Designing an antibody Fv against an acyl carrier protein

The target is an acyl carrier protein from an unclassified Thioalkalivibrio: MSLQQDVLDMLEAELELGGRTRGFDADTRLMGDVPELDSMAVAYVVAAMEDRFDIRIEHDEVCAELFATVGSLVAFVEAKQAENR

The starting Fv, with heavy (HC) and light (LC) chains each numbered sequentially: VH: EVQLVESGGGVVQPGRSLRLSCAASGFTGRVIGEHWVRQAPGKGLEWVAVIISAGGPTYYADSVKGRFTISRDNSKSTLYLQMNNLRAEDTAVYYCARQDYPKGQRSSRQRFFIPYWGQGTLVTVSS VL: QSVLTQPPSVSAAPGQKVTISCSGSSSNIGSYRVSWYQQLPGTAPKLLIYDNSKRPSGIPDRFSGSKSGTSATLGITGLQTGDEADYYCGTRDSSDGTAVFGGGTKLTVL

A model of the two together, with the target as the first chain:
């Protein structure tokens, strides 16, 4: 399973998207384009990222750039996992 | 054991200010949101405000917008409610309340429940 | 007034069953899952039901919940005198960050 697919599975579960992530790819825009991703949902997604990927996300890292696209989320997780090594 | 302890309640005159604190201890879960919920004497629960953990956005009930400010100090694990321009209708017991990420369960933004509540602190606004 | 409507009071004898209704709208109960809270006299609220119908650990199965459309129901069977309390429904509103509660229902066990 690719990291991108793992991120998509997380988004599907946390936002209850009903299978819509099948059409998502790295360029899919998130913040502003996925209405399910409101402020409460961002908190659930951040907590899920920490739990599923065993990473730590600081307050100041939660920003519009992080949630711009699927690709930006994947790149962030990848960078955080590299820091743990 | 997990614990939320409110403090800072008291008797104040209308137009004055008061700051409530809520100290959190013993929690190991990831916080989603921290709330203030109040209950006027003999009345029901009224949601007041929330600070959401991711990015820290805040939301308020219409009855307190512009007068109350929710904030937190992460280094002290303490939630605050600054209450300005207090009115008689603000008289209530103020509870702090906490939502954690439900580890090991399906999560969804459609969910709302508050498993953790403090004991409350009484604010009385009178002349 | 409260956004969610509950009957002000209900009563029944020990061993009997009651239901407590909670009426809302498409912007709250129609869109989001409902939780229920028990408040015993002089105490803080305690989570009783979450996700419409699930019980936290330690809550006996004689407490039940359901949701249909824009309404939710708390059911209590095998009533005991220790069940005398105020009961509140709560949920999200479609406004980001906003939560709403019912006005509360006082249960008396006669």
């Amino acid at each position: 399973m690719s990291l991108q697919q793992d991120v998509l599975d997380m988004l599907e579960a946390e936002l209850e998207l009903g299978g819509r992530t099948r059409g998502f790819d790295a360029d899919t825009r998130l913040m502003g384009d996925v209405p399910e991703l409101d402020s409460m949902a961002v908190a659930y997604v951040v907590a899920a990222m920490e739990d599923r990927f065993d990473i730590r996300i600081e307050h100041d890292e939660v920003c519009a750039e992080l949630f711009a696209t699927v690709g930006s989320l994947v790149a962030f997780v990848e960078a955080k996992q590299a820091e743990n090594r | 054991e997990v614990q939320l302890v409110e403090s800072g309640g008291g008797v104040v005159q209308p137009g004055r200010s008061l700051r409530l604190s809520c100290a959190a201890s013993g929690f190991t879960g990831r916080v989603i949101g921290e709330h203030w919920v109040r209950q006027a004497p003999g009345k029901g629960l009224e949601w007041v405000a929330v600070i959401i953990s991711a990015g820290g956005p805040t939301y308020y009930a219409d009855s307190v917008k512009g007068r109350f400010t929710i904030s937190r100090d992460n280094s002290k694990s303490t939630l605050y409610l600054q209450m300005n321009n207090l009115r008689a209708e603000d008289t209530a017991v103020y509870y702090c309340a906490r939502q954690d990420y439900p580890k090991g369960q399906r999560s969804s933004r459609q969910r709302f429940f508050i498993p953790y509540w403090g004991q409350g602190t009484l604010v009385t606004v009178s002349s | 007034q409260s956004v969610l409507t509950q009957p002000p009071s209900v009563s029944a004898a020990p061993g009997q069953k009651v239901t407590i209704s909670c009426s809302g709208s498409s912007s709250n109960i129609g869109s989001y899952r409902v939780s229920w809270y028990q408040q015993l006299p002089g105490t803080a609220p305690k989570l009783l039901i979450y996700d419409n119908s699930k019980r936290p650990s330690g809550i006996p199965d004689r407490f039940s919940g359901s949701k249909s459309g824009t309404s939710a129901t708390l059911g209590i069977t095998g009533l005991q005198t220790g069940d005398e309390a105020d009961y509140y429904c709560g949920t999200r509103d479609s406004s980001d960050g906003t939560a709403v509660f019912g006005g509360g229902t006082k249960l008396t066990v006669l």

All structures, and all verdicts on whether a substitution helps, harms or preserves binding, come from computation rather than measurement.

What happens when HC Tyr59Val in CDR-H2 is combined with HC Ser108Asp in CDR-H3? Computed binding goes down. Tyr59 packs against the target's Ser39 and hydrogen-bonds to it, whereas valine makes no lasting contact. Ser108 hydrogen-bonds to target Glu16, and aspartate replaces that bond with a nearby like charge. HC Tyr101 also loses its hydrogen bond to target Glu14. Either substitution could be responsible, and the starting design remains the current lead.

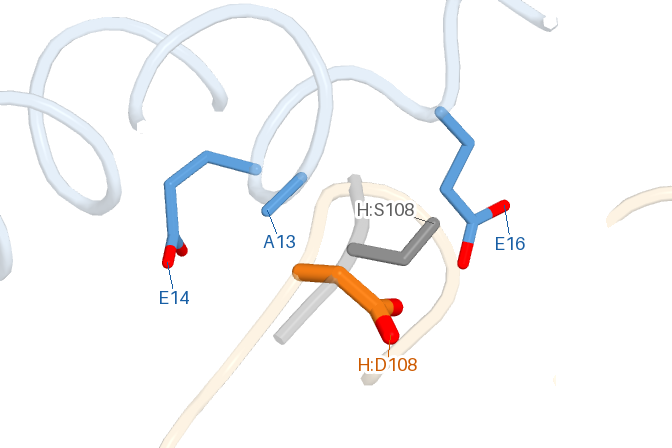
HC Ser108Asp near target Ala13, Glu14 and Glu16, with the old side chain gray, the new one orange and target residues blue. In every panel, a dashed line is a polar contact in that particular model; the text counts only contacts that most of the models share.

How does LC Asp96Leu, in CDR-L3, affect the complex? Predicted affinity decreases sharply, and the Fv can no longer be placed reliably on the target. Asp96 sits close to the like charge of target Asp38, but it also hydrogen-bonds to both the side chain and backbone of target Ser39. Leucine cannot form those bonds, which probably matter more than the repulsion.

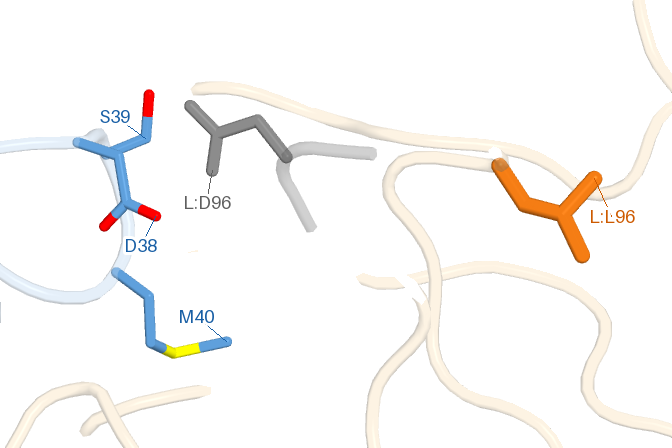
LC Asp96Leu overlaid on the earlier pose, with target Asp38, Ser39 and Met40.

What about an aromatic residue there, LC Asp96Tyr? Predicted binding is reduced. Despite its hydroxyl, tyrosine finds no steady partner, and HC Ile52 loses its packing against target Ser39. The site seems to suit a short hydrogen-bond acceptor better than a bulky side chain.

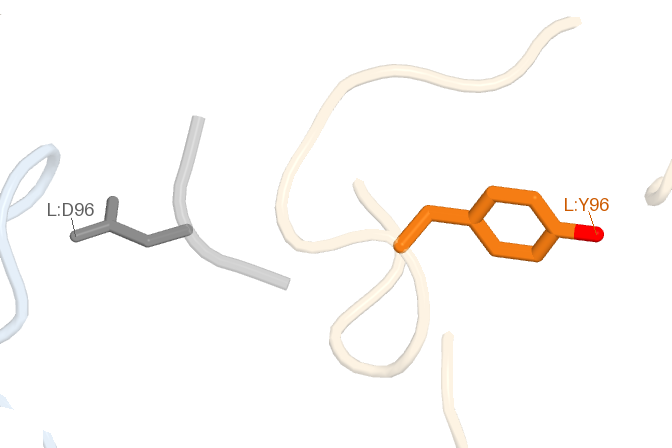
LC Asp96Tyr with the old binder overlaid on the new pose, where no target residue is near enough to draw.

What does HC Tyr101Phe do in CDR-H3? It is predicted to destabilize the complex. The ring still rests against target Tyr44, Ala47 and Ala48, but the hydrogen bond and packing with target Glu14 disappear. Since only a hydroxyl is removed, that polar link is the likely source of tyrosine's advantage.

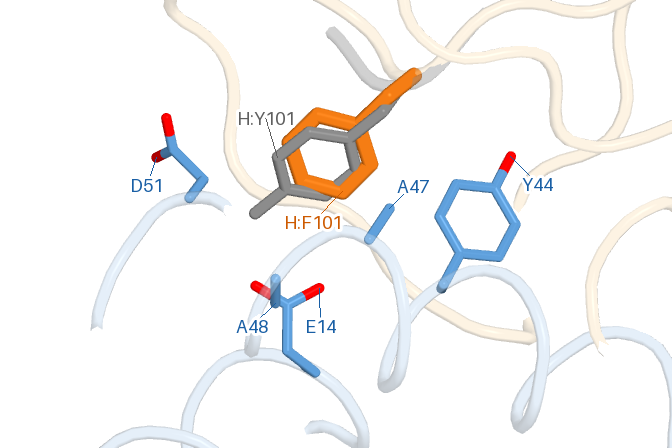
HC Tyr101Phe among target Glu14, Tyr44, Ala47, Ala48 and Asp51.

How does HC Arg109Lys, in the same loop, compare with the current lead? Predicted binding is essentially unchanged, and the substitution is not kept. Lysine preserves the backbone hydrogen bond with target Glu14 and the packing on Glu36 and Ala41. It gives up arginine's salt bridge with target Asp38 and hydrogen bond to the Glu36 backbone, while HC Gln110 loses a hydrogen bond to target Glu16. Those interactions apparently contribute little overall.

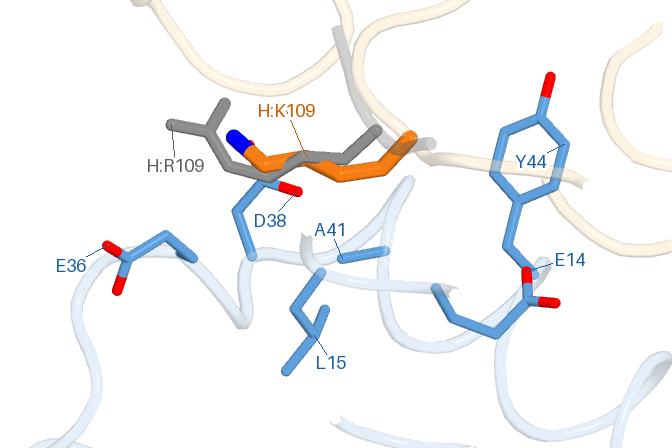
HC Arg109Lys with target Glu14, Leu15, Glu36, Asp38, Ala41 and Tyr44.

What follows from HC Gly55Thr in CDR-H2? Computed binding goes down steeply. Glycine only grazes target His59 and Val62, and threonine adds packing against Val62, so the contacts do not explain the loss. One possibility is that a side chain branched so close to the backbone strains the loop.

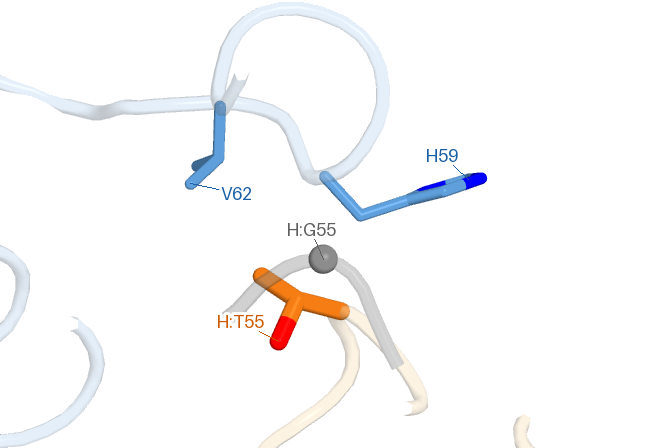
HC Gly55Thr beside target His59 and Val62.

How does the design fare with HC Tyr59Ser? Predicted affinity decreases. Serine keeps a hydroxyl but appears too short to reach target Ser39, and new packing there by HC Pro57 does not compensate. As in the valine design, HC Tyr101 loses its bond to target Glu14, suggesting that Tyr59 also helps position the Fv as a whole.

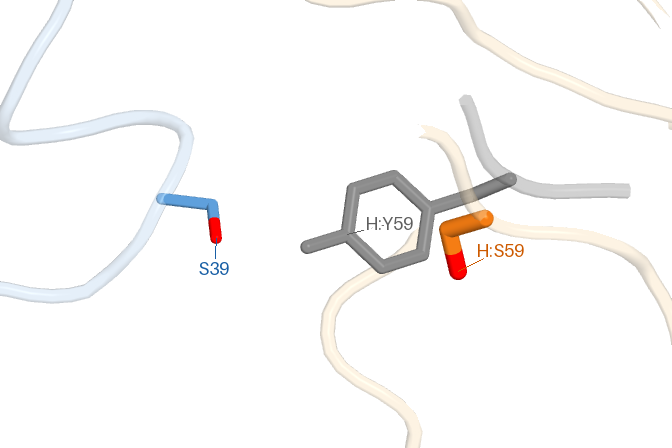
HC Tyr59Ser and target Ser39.

What is the result of pairing HC Arg30Lys, in CDR-H1, with LC Asp96Tyr? The pair is predicted to destabilize the complex. Arg30 forms salt bridges with Glu50 and Asp51 on a target helix. Lysine still packs on target Ala47 and Glu50 but makes neither bridge, and LC Tyr96 again lacks a steady contact. Because Asp96Tyr is unfavorable alone, the cost of lysine cannot be separated out.

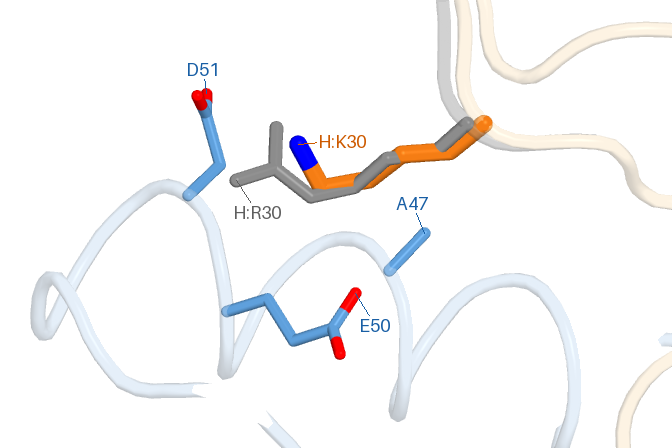
HC Arg30Lys facing target Ala47, Glu50 and Asp51.

What does HC Ser108Leu do to the current lead? Predicted binding is reduced. Leucine packs on target Tyr44, giving up serine's hydrogen bond to Glu16. Elsewhere, HC Ile32 loses its packing on target Ala43, and HC Ile52 and Tyr59 lose theirs on target Ser39. The new hydrophobic contact seems to come at the expense of the wider fit.

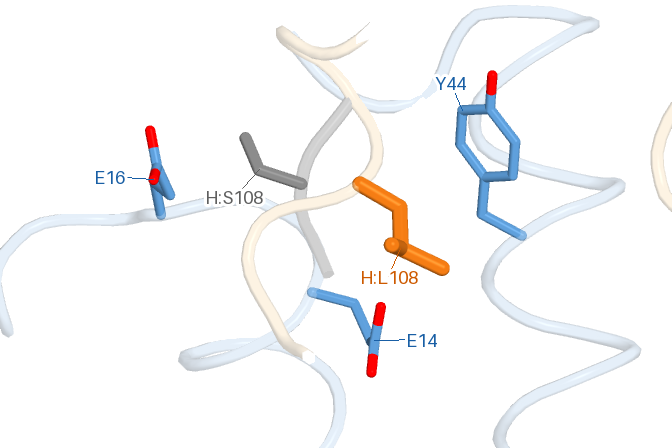
HC Ser108Leu with target Glu14, Glu16 and Tyr44.

And the single substitution HC Arg30Met? Computed binding goes down. Methionine is long enough to lie against target Ala47 and Asp51, but being neutral, it cannot form salt bridges with Glu50 or Asp51. This acidic patch appears to reward charge pairing as well as packing.

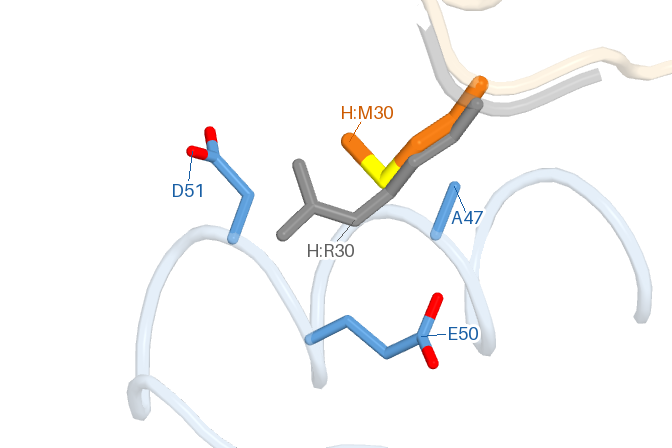
HC Arg30Met near target Ala47, Glu50 and Asp51.

What is the effect of HC Ile32Glu, also in CDR-H1? Predicted affinity decreases greatly, and no dependable binding arrangement emerges. Isoleucine packs on Ala43 and Tyr44, a largely nonpolar face of the target helix. Glutamate would probably bury a charge there without a partner, on a target that is already acidic.

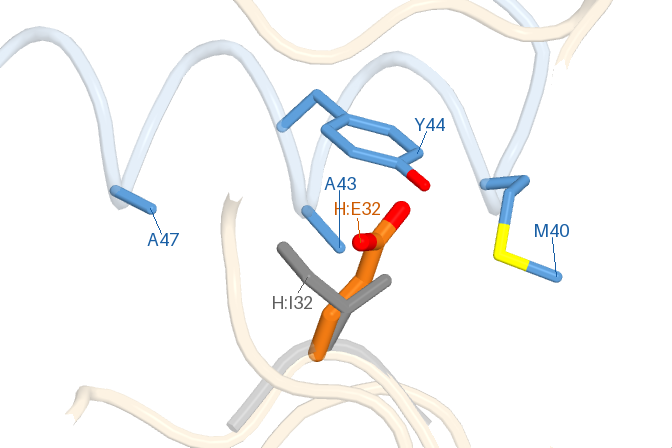
HC Ile32Glu overlaid on the earlier pose, with target Met40, Ala43, Tyr44 and Ala47.

What comes of HC Arg109Ser? Predicted binding is improved, and this design becomes the current lead. Serine keeps the backbone-to-backbone bond with target Glu14 and adds another hydrogen bond to that residue's backbone. It packs on target Ala41 and now Tyr44. Arginine's contacts with target Glu36 and Asp38 are lost, as is the bond from HC Gln110 to target Glu16. The lysine design already suggested that the salt bridge is dispensable, so the gain plausibly comes from a small hydroxyl fitting snugly against the target backbone.

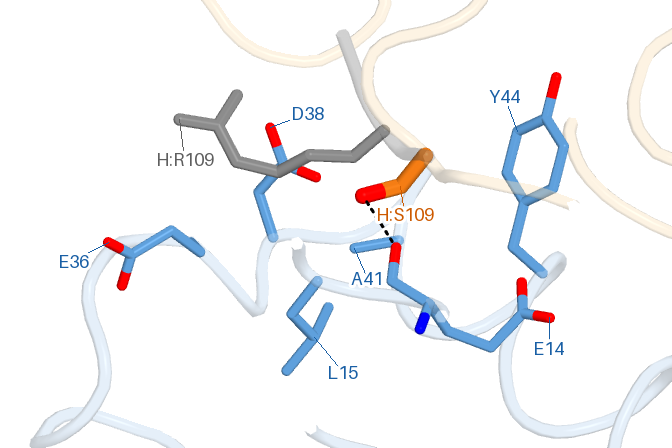
HC Arg109Ser with target Glu14, Leu15, Glu36, Asp38, Ala41 and Tyr44.

How does HC Ser108Leu behave with Ser109 now beside it? Computed binding goes down drastically, leaving no trustworthy model of the complex. Leucine again removes the hydroxyl that bonds to target Glu16. The penalty may be larger this time because HC Gln110 no longer supplies its own hydrogen bond to that glutamate.

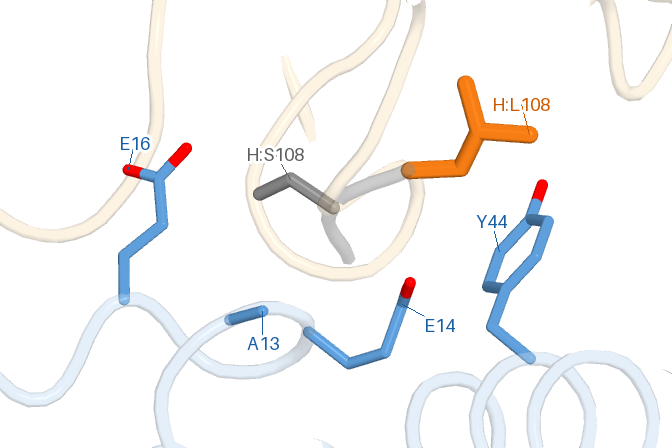
HC Ser108Leu in the Ser109 design, with target Ala13, Glu14, Glu16 and Tyr44.

What happens with HC Gln99Met, at the base of CDR-H3? It is predicted to destabilize the complex severely. Glutamine only brushes target Met40 and Tyr44, while methionine packs on Tyr44, so the contacts offer no explanation. Glutamine's amide may help support the loop's shape.

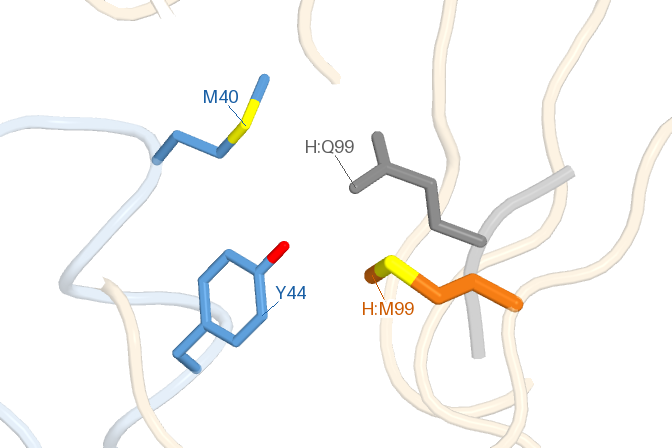
HC Gln99Met near target Met40 and Tyr44.

How do HC Ser107Leu and HC Ser108Arg act together in CDR-H3? Predicted binding is reduced. Leu107 packs on target Tyr44, which serine touched only lightly, and Arg108 packs on target Glu14 and replaces the hydrogen bond to Glu16 with a salt bridge. However, the HC Arg111 backbone loses its hydrogen bond to target Tyr44, and LC Asp96 loses one to the target Met40 backbone. The larger side chains may displace the loop, though neither can be blamed individually.

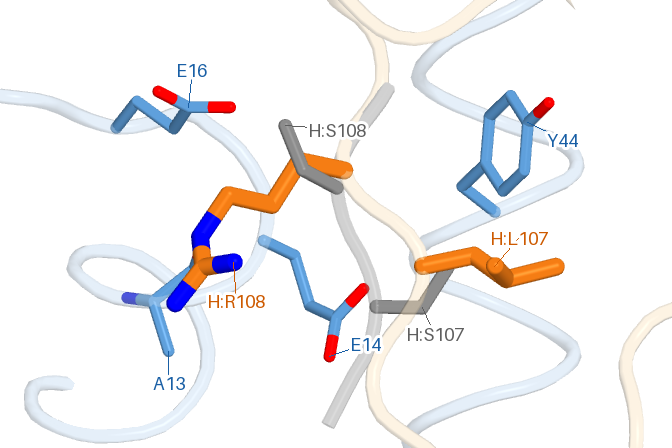
HC Ser107Leu and Ser108Arg with target Ala13, Glu14, Glu16 and Tyr44.

What about HC Gly55Leu together with HC Gly56Asp in CDR-H2? Predicted affinity increases, and both substitutions join Ser109 in the current lead. Neither glycine holds a steady contact in the preceding lead. Now Leu55 packs on target Val62 and Cys63, Asp56 hydrogen-bonds to target His59, and HC Ala54 gains packing on target Val42 and Ala43. LC Asp96 loses its bond to the target Met40 backbone. Leucine branches farther from the backbone than threonine and may fit this nonpolar patch with less strain, but the credit belongs to the pair, since neither is tested alone.

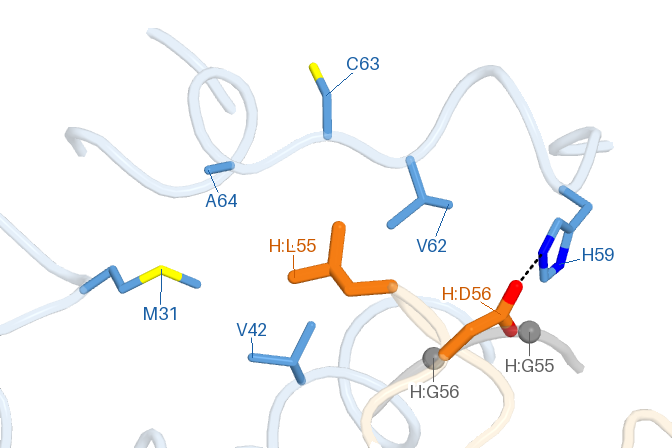
HC Gly55Leu and Gly56Asp with the old binder overlaid on the new pose, near target Val42, His59, Val62 and Cys63.

What does HC Arg106Pro do in CDR-H3? Computed binding stays about level, so the current lead keeps arginine. That side chain only skims target Ala13, and proline makes no lasting contact. The position seems peripheral enough to tolerate both a lost charge and a stiffer backbone.

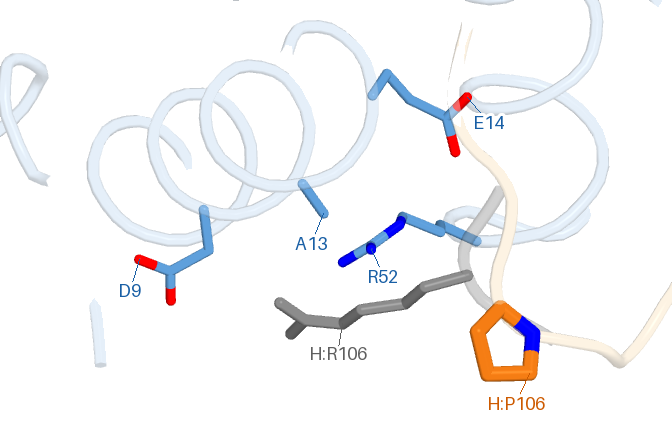
HC Arg106Pro with target Asp9, Ala13, Glu14 and Arg52.

How does its neighbor respond to HC Ser107Gly? Predicted binding is virtually unchanged, and the substitution is not carried forward. Serine makes only glancing contact with target Ala13, Glu14 and Tyr44, and glycine still brushes the first two. The HC Gly104 backbone loses a hydrogen bond to target Asp51, apparently at little net cost.

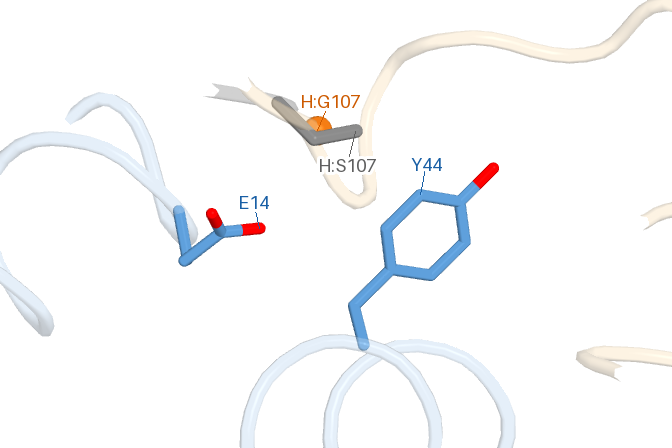
HC Ser107Gly beside target Glu14 and Tyr44.

The best design overall carries HC Gly55Leu, Gly56Asp and Arg109Ser. Its interface is modelled with confidence, and its predicted binding is much stronger than that of the starting Fv.

Its sequence is: VH: EVQLVESGGGVVQPGRSLRLSCAASGFTGRVIGEHWVRQAPGKGLEWVAVIISALDPTYYADSVKGRFTISRDNSKSTLYLQMNNLRAEDTAVYYCARQDYPKGQRSSSQRFFIPYWGQGTLVTVSS VL: QSVLTQPPSVSAAPGQKVTISCSGSSSNIGSYRVSWYQQLPGTAPKLLIYDNSKRPSGIPDRFSGSKSGTSATLGITGLQTGDEADYYCGTRDSSDGTAVFGGGTKLTVL

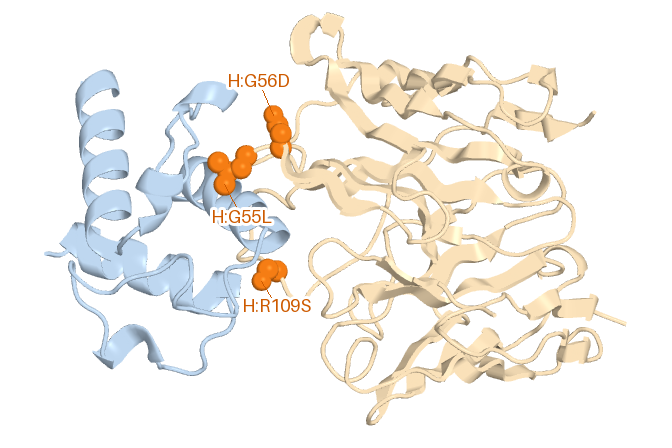
The final complex, with the target pale blue, the binder pale orange and the side chains that differ from the start as orange spheres.

The predictions favor a binder that covers the nonpolar face of the target's central helix and makes well-placed polar contacts around it. On that helix, they favor hydrophobic HC Ile32 against target Ala43 and Tyr44, HC Tyr101 with its ring on the helix and its hydroxyl at target Glu14, and HC Arg30 paired with target Glu50. Target Ser39 is best served by the reach of HC Tyr59 and the short carboxylate of LC Asp96. Near target Glu14 and Glu16, small hydroxyl side chains are preferred at HC 108 and 109, while HC Leu55 and Asp56 together extend the interface to target His59, Val62 and Cys63. LC Arg33 and Arg92 form salt bridges with target Glu16 and Asp38, although no substitution tests their value.

The predictions argue against an acidic residue at HC 32, threonine at HC 55, methionine at HC 99, and bulky replacements at HC 108 or LC 96. HC 106 and 107 tolerate proline and glycine, respectively. Even on this acidic target, an added salt bridge or packing contact does not by itself raise predicted affinity, particularly when it displaces an existing hydrogen bond.